# Editing a minibinder against a Maribacter carboxypeptidase-like regulatory domain-containing protein

The target was a carboxypeptidase-like regulatory domain-containing protein from Maribacter.

Target sequence: MINRNMKNFFAFCFFLFTAAAFSQNQGAIRGTVADKAMNNEPMLFANVQLKGADTSFQTNFHGNFEISELNPGIHTLVVSYAGYETQEIEVVVKSNEITEVYSEVSPMQINFDDVEGMDAVLKEDTLRK

Starting binder sequence: SEDEIIFKRAKRMKYFPIYLANVAQGKLDEAEKALNKVDAHATENTLPNIKKHFEELAALKAKQAQ

Predicted starting complex, target first:
Amino acid sequence: MINRNMKNFFAFCFFLFTAAAFSQNQGAIRGTVADKAMNNEPMLFANVQLKGADTSFQTNFHGNFEISELNPGIHTLVVSYAGYETQEIEVVVKSNEITEVYSEVSPMQINFDDVEGMDAVLKEDTLRK
Amino acid sequence: SEDEIIFKRAKRMKYFPIYLANVAQGKLDEAEKALNKVDAHATENTLPNIKKHFEELAALKAKQAQ
């Protein structure tokens, strides 16, 4: 038999259950940035920023970074370093999980039209050897 | 040693962006000075990449002189 007090009790319990669901534990991203200009060595002090946030992180001496306390969902990382092409990485963050990422960054190309012709000649010679 | 490898990597990462910035500005003599400092801290695994960077620089200098 359900009376007025039991109905209020069930509604309160349902509310508590939904509130607990919204307070799910956060996830994290852990990653490595490699320098293609130097044989994919770990890239020190690369900037890693969450797109749409003011916070940024840097890779350490081993090219590693960690971003913790992330809400579950899709996060976009912007990996940058002076003189290198910026990389954007979409990462799916899950509750209570560390998502591993790996990024390779390359120097920006300098496009001198005459230089492009010279590069093609040099590359052809290398292939013939 | 790991400490020596990390030190050399840090030195290369100091000068290689300077090289890239000078190339982007067409300052190829200054770029060469920076690349020489990168080369001074080379390790065995980076030598082929550094050689390719010198070859690319030489091609750019030849084009700029024309």

All structures and binding changes described here were computed by a model, and none was measured.

1. The predicted consequence of Asn49Met was greatly weakened binding. In the binder's third helix, Asn49 had hydrogen-bonded to the backbone of target Ala37 and packed against Ala37, Met38 and Asn39. A methionine side chain cannot donate that bond, but the variant could not be placed reliably on the target, so the cause remained uncertain. The starting design remained the incumbent, the best design so far.

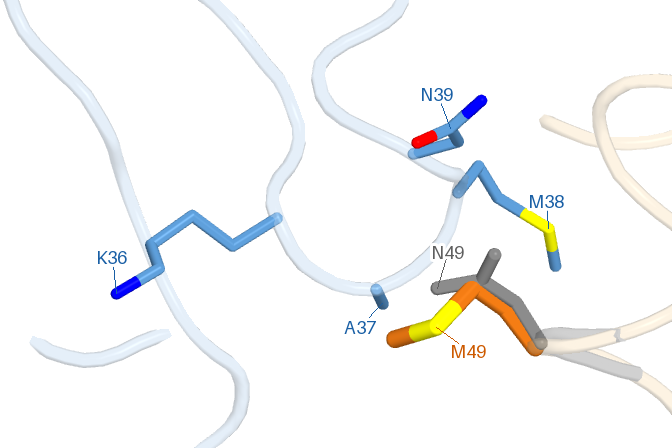
Asn49Met is overlaid on the earlier pose, with the old side chain gray, the new one orange, and target Lys36, Ala37, Met38 and Asn39 blue. Here and below, any dashes link polar atoms that lie close in one sampled model; the text goes by what most predictions agree on, which may be fewer bonds.

2. The computed verdict on Lys63Leu was essentially unchanged binding. Lys63, near the end of the binder's third helix, had only grazed target Met118, and leucine found no lasting contact. A hydrophobic side chain apparently had little to gain here, and the edit was not kept.

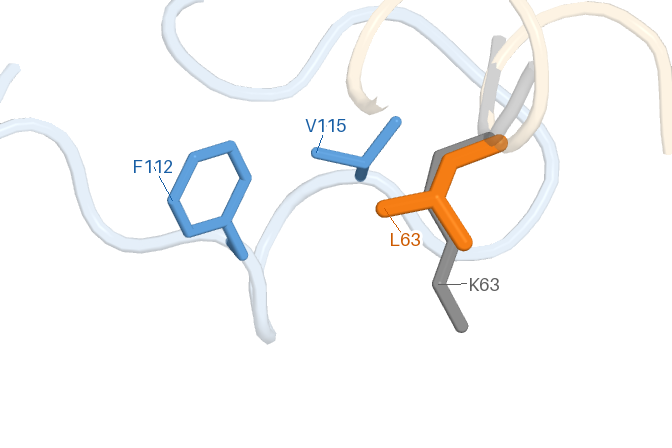
Lys63Leu is shown with target Phe112 and Val115.

3. With Leu60Thr in the binder, the complex was predicted to be far less stable. Leu60, in the third helix, had rested against target Phe112. Threonine is shorter and more polar and would probably cover an aromatic ring poorly, although the variant gave no dependable bound structure to confirm this. Leucine stayed.

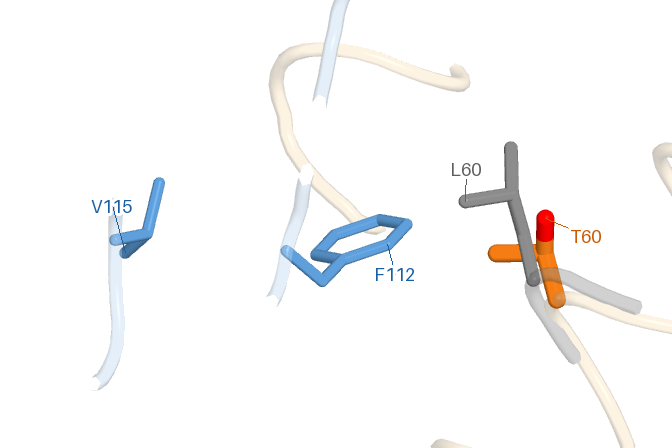
Leu60Thr is shown with target Phe112 and Val115.

4. What Ala24Asp did to modelled binding was weaken it. Both side chains at this first-helix position only brushed target Ile110, while binder Phe16 lost its packing on target Pro107 in the variant. A carboxylate is costly to shield from water, and placing one beside a hydrophobic patch may have disturbed the nearby fit. The edit was dropped.

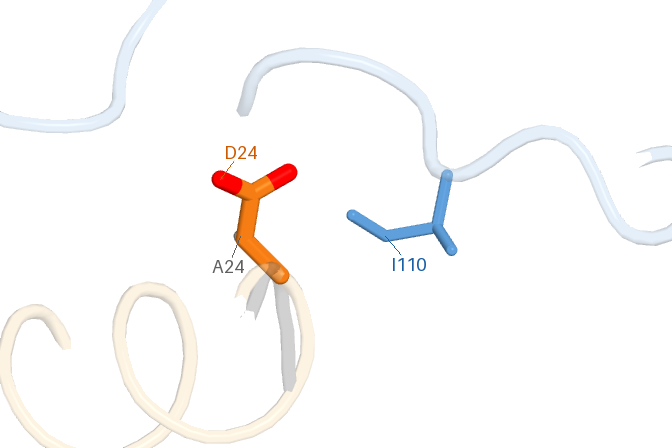
Ala24Asp is shown with target Ile110.

5. The Leu60Ile variant's predicted grip on the target was about as tight as before. Isoleucine kept the packing on target Phe112, and binder Ala59 gained a contact with target Met118. Isoleucine and threonine both branch at the beta carbon, so the loss in variant 3 more likely reflected size or polarity than branching. The incumbent stood.

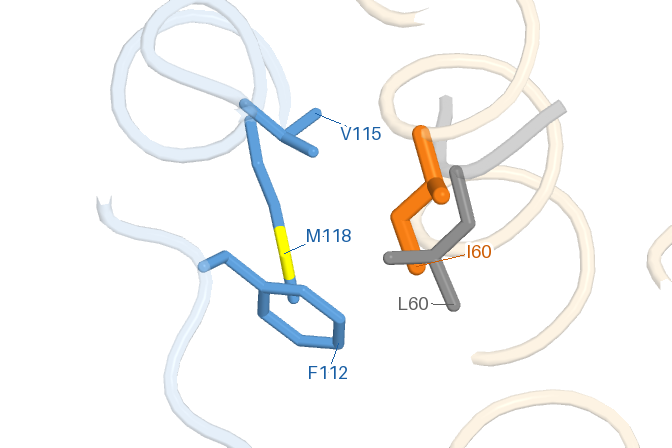
Leu60Ile is shown with target Phe112, Val115 and Met118.

6. Ile50Asn left predicted affinity diminished versus the incumbent. Ile50, in the binder's third helix, had packed against target Met38, which asparagine scarcely reached. Binder Asn45 gained packing and a hydrogen bond with target Asn39, but these apparently did not repay the lost hydrophobic contact. The edit was discarded.

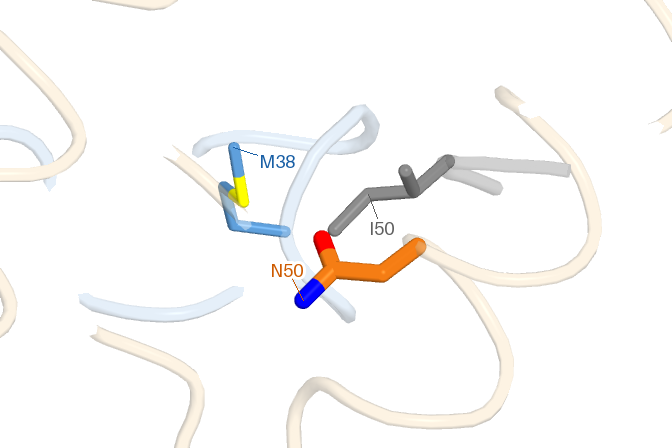
Ile50Asn is shown with target Met38.

7. The consequence of Arg12Asn was much weaker computed binding. Arg12, in the binder's first helix, had formed a salt bridge with target Glu41. Asparagine has neither the charge nor the reach of arginine, which plausibly explained the loss, though the variant's position on the target could not be established. Arginine was retained.

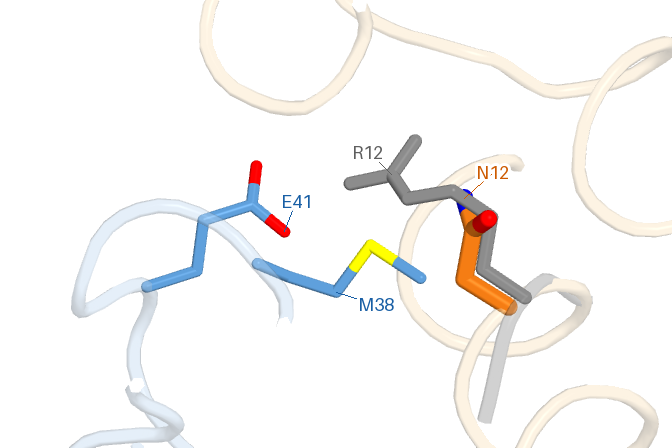
Arg12Asn is overlaid on the earlier pose, with target Met38 and Glu41.

8. The verdict on Ile50Thr was reduced binding in the model. Threonine kept the beta branch of isoleucine but made no persistent contact with target Met38 or any other target residue. Together with variant 6, this suggested that binder position 50 needed enough nonpolar bulk to reach the methionine. Isoleucine stayed.

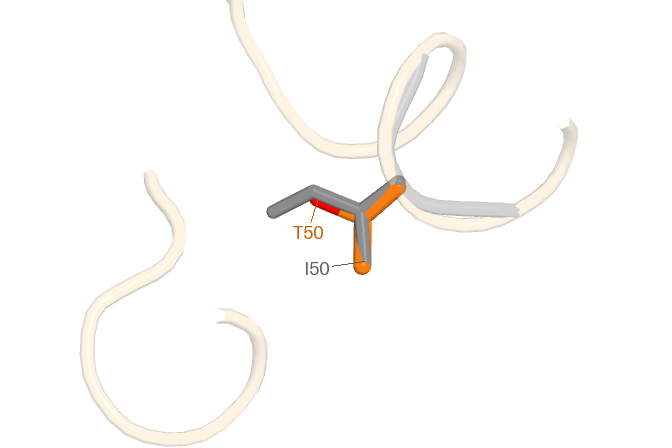
Ile50Thr is shown with no target residue near enough to draw.

9. Once the binder acquired Met13Gln, the complex was predicted to be more stable. Met13, in the first helix, had packed against target Met43 and Tyr81 and made a backbone hydrogen bond to Tyr81. Glutamine kept that bond and the Met43 contact, exchanged packing on Tyr81 for packing on target Leu44, and added hydrogen bonds to the backbone of target Pro42 and Leu44. Contacts with target Glu41 also shifted: binder Arg9 gained packing there, while binder Asn45 lost its hydrogen bond and Thr46 its packing. Glutamine is about as long as methionine, and the gain probably came from its amide pairing with backbone groups that methionine could not satisfy. This variant became the incumbent.

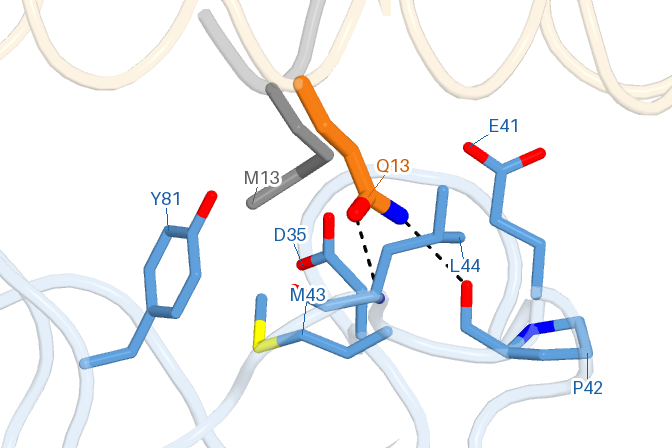
Met13Gln is shown with target Asp35, Glu41, Pro42, Met43, Leu44 and Tyr81.

10. What Asn36Asp did to predicted binding was leave it much as it was. Position 36 lay in the binder's second helix, and neither residue there engaged the target consistently. The added negative charge was presumably too remote to matter, and it was not carried forward.

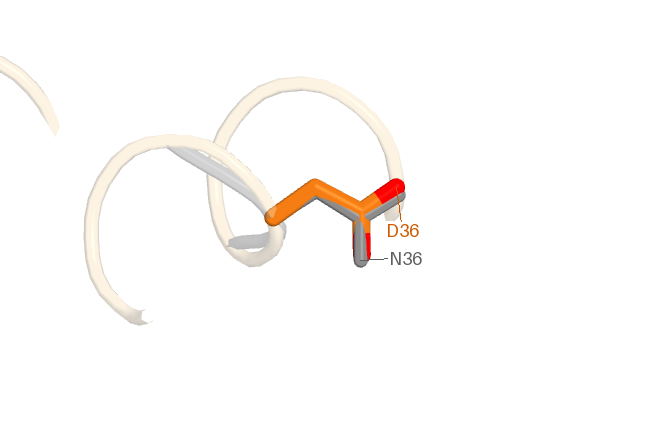
Asn36Asp is shown with no target residue close enough to draw.

11. The His53Tyr variant's modelled grip on the target was tighter than before. In the incumbent, His53 of the third helix hydrogen-bonded to the backbone of target Ala37 but no longer packed against it as in the starting design. Tyrosine did both. Its larger ring, tipped with a hydroxyl, probably allowed it to cover the small alanine while still satisfying the backbone. The edit joined Met13Gln in the new incumbent.

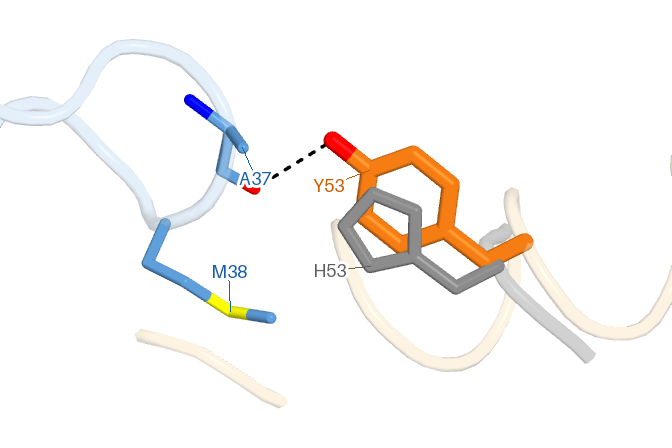
His53Tyr is shown with target Ala37 and Met38.

12. With Asp39Lys, computed affinity stayed at about the incumbent's level. Neither side chain at this position in the binder's second helix held a contact with the target, which likely explained why even a charge reversal mattered so little. The edit was not adopted.

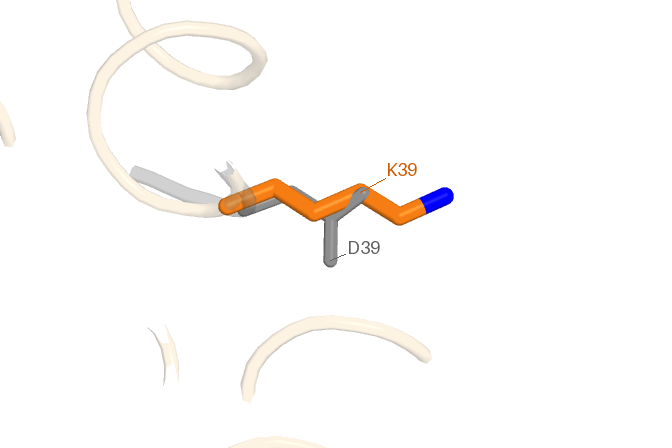
Asp39Lys is shown with no target residue in drawing range.

13. The predicted consequence of Asn49Tyr was roughly preserved binding. Tyrosine still packed against target Ala37, Met38 and Asn39, and it hydrogen-bonded to Asn39 in place of the Ala37 backbone. Binder Tyr53 gained packing on target Met38. Against this, binder Phe16 lost its packing on target Pro107, binder Asn45 its backbone hydrogen bond to target Asn39, and binder Lys63 a salt bridge that it had by then formed with target Glu116. Gains and losses seemed to cancel, and the incumbent stood.

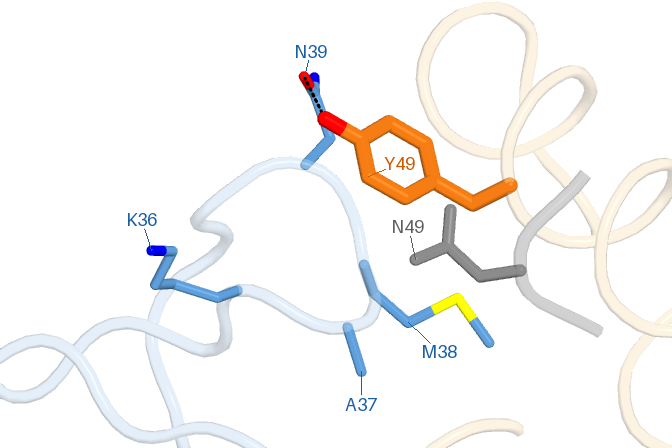
Asn49Tyr is shown with target Lys36, Ala37, Met38 and Asn39.

14. The computed verdict on Gln13Trp was reduced binding. Tryptophan kept the incumbent's hydrogen bonds to target Tyr81 and the Leu44 backbone, and packed against target Leu44, Phe45 and Tyr81, but gave up Met43. Binder Asn45 gained contacts with target Asn39, and the bridge from binder Lys63 to target Glu116 disappeared, as it had without net penalty in variant 13. These contacts did not clearly explain the result, though the bulky indole may have fitted less comfortably than a slim amide. Glutamine stayed.

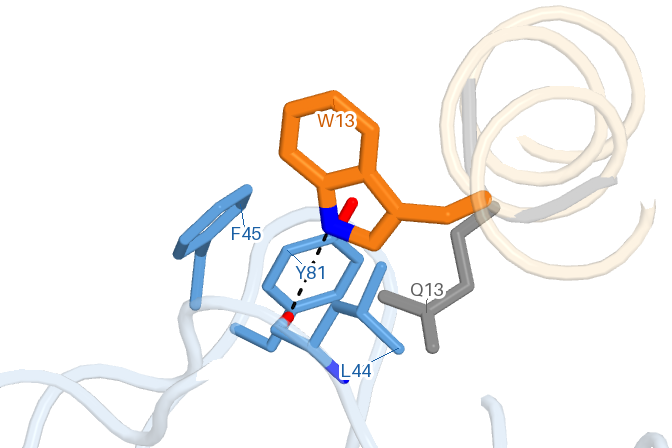
Gln13Trp is shown with target Leu44, Phe45 and Tyr81.

15. With Glu2Asp in the binder, the complex was expected to be about as stable as before. Glu2, at the start of the first helix, had only a glancing contact with target His62, and the shorter aspartate lost it. That contact seemed to contribute little. The incumbent was unchanged.

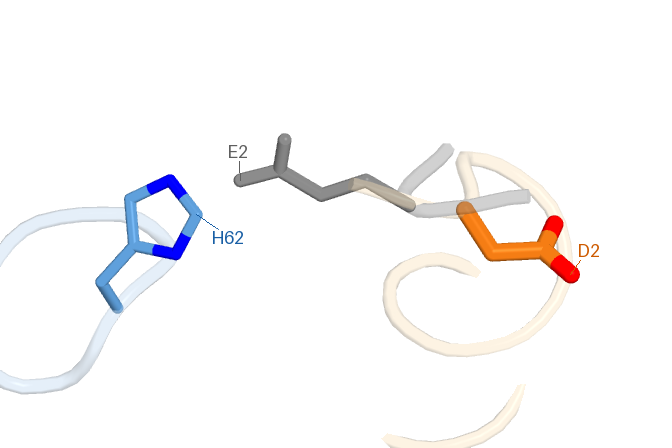
Glu2Asp is shown with target His62.

16. What Leu20Phe did to predicted binding was weaken it sharply. Leu20, in the binder's first helix, had nestled against target Gly83, Tyr84 and Pro107, whereas phenylalanine kept only Pro107. Binder Phe16 also lost its packing on target Tyr84 and Pro107, and binder Asn45 lost its backbone hydrogen bond to target Asn39. The larger, rigid ring probably pushed the helix out of its seat, and a new contact between binder Leu28 and target Phe112 did not compensate. The edit was rejected.

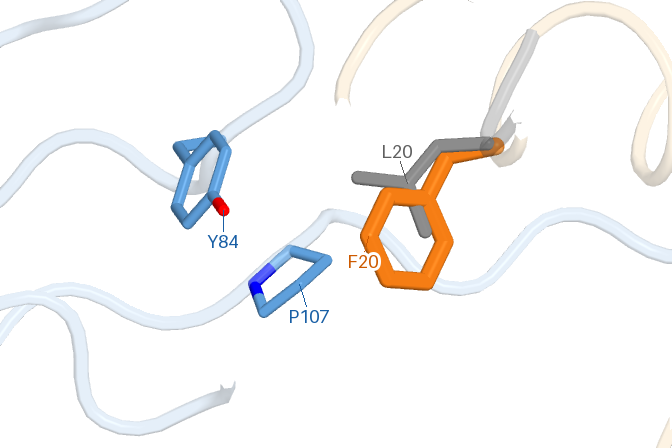
Leu20Phe is shown with target Tyr84 and Pro107.

17. The Asn49Phe variant's computed grip was not appreciably tighter or looser than before. Phenylalanine kept the packing on target Ala37, Met38 and Asn39 without the hydrogen bond. Binder Tyr53 again gained target Met38, and binder Lys63 again lost target Glu116. The hydrogen bond at position 49 thus appeared dispensable here, so its loss alone was a doubtful explanation for variant 1. Flat side chains may suit this surface better than methionine, but methionine was tried only before Gln13 and Tyr53 were in the binder. Asparagine stayed.

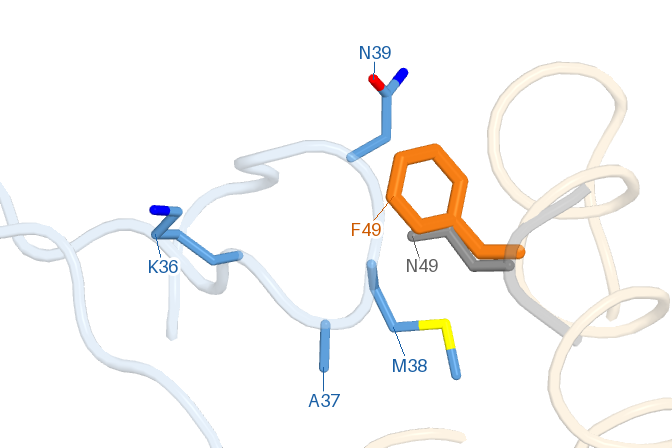
Asn49Phe is shown with target Lys36, Ala37, Met38 and Asn39.

The best design overall carried Met13Gln and His53Tyr. It was predicted to bind far better than the starting design, and its interface was modelled with confidence.

Final binder sequence: SEDEIIFKRAKRQKYFPIYLANVAQGKLDEAEKALNKVDAHATENTLPNIKKYFEELAALKAKQAQ

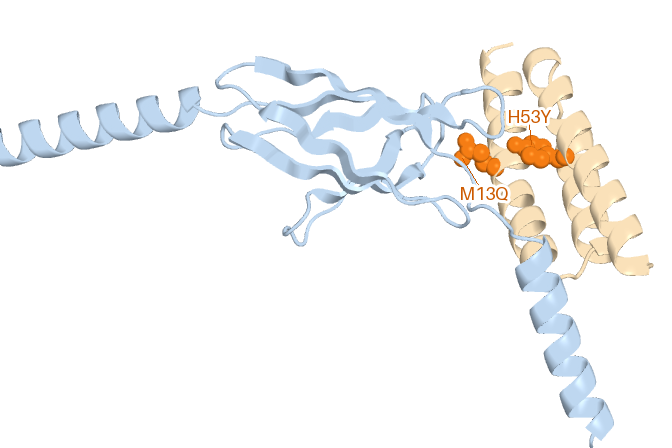
The final complex is shown with the target pale blue, the binder pale orange, and the side chains from Met13Gln and His53Tyr as orange spheres.

Against this target, the predictions favored a binder that engaged through its first and third helices and paired hydrophobic packing with hydrogen bonds to the target's backbone. In the first helix, they favored a long, positive side chain at position 12 for target Glu41, glutamine at 13 for target Met43, Leu44 and Tyr81, and leucine at 20 for target Gly83, Tyr84 and Pro107. In the third, they favored nonpolar bulk at 50 for target Met38, tyrosine at 53 for target Ala37, and leucine or isoleucine at 60 for target Phe112. Position 49 accepted asparagine, tyrosine or phenylalanine.

Binder Ile6, Arg9, Phe16, Pro17, Val23, Asn45 and Thr46 also lined the interface but were never varied. Binder Lys63 finally bridged to target Asp113 and Glu116, although the Glu116 bridge appeared expendable, and the edits at binder positions 2, 36 and 39 made little difference. The predictions argued against small polar residues at binder positions 50 and 60, asparagine at 12, aspartate at 24, bulky rings at 13 and 20 and, at least in the starting design, methionine at 49.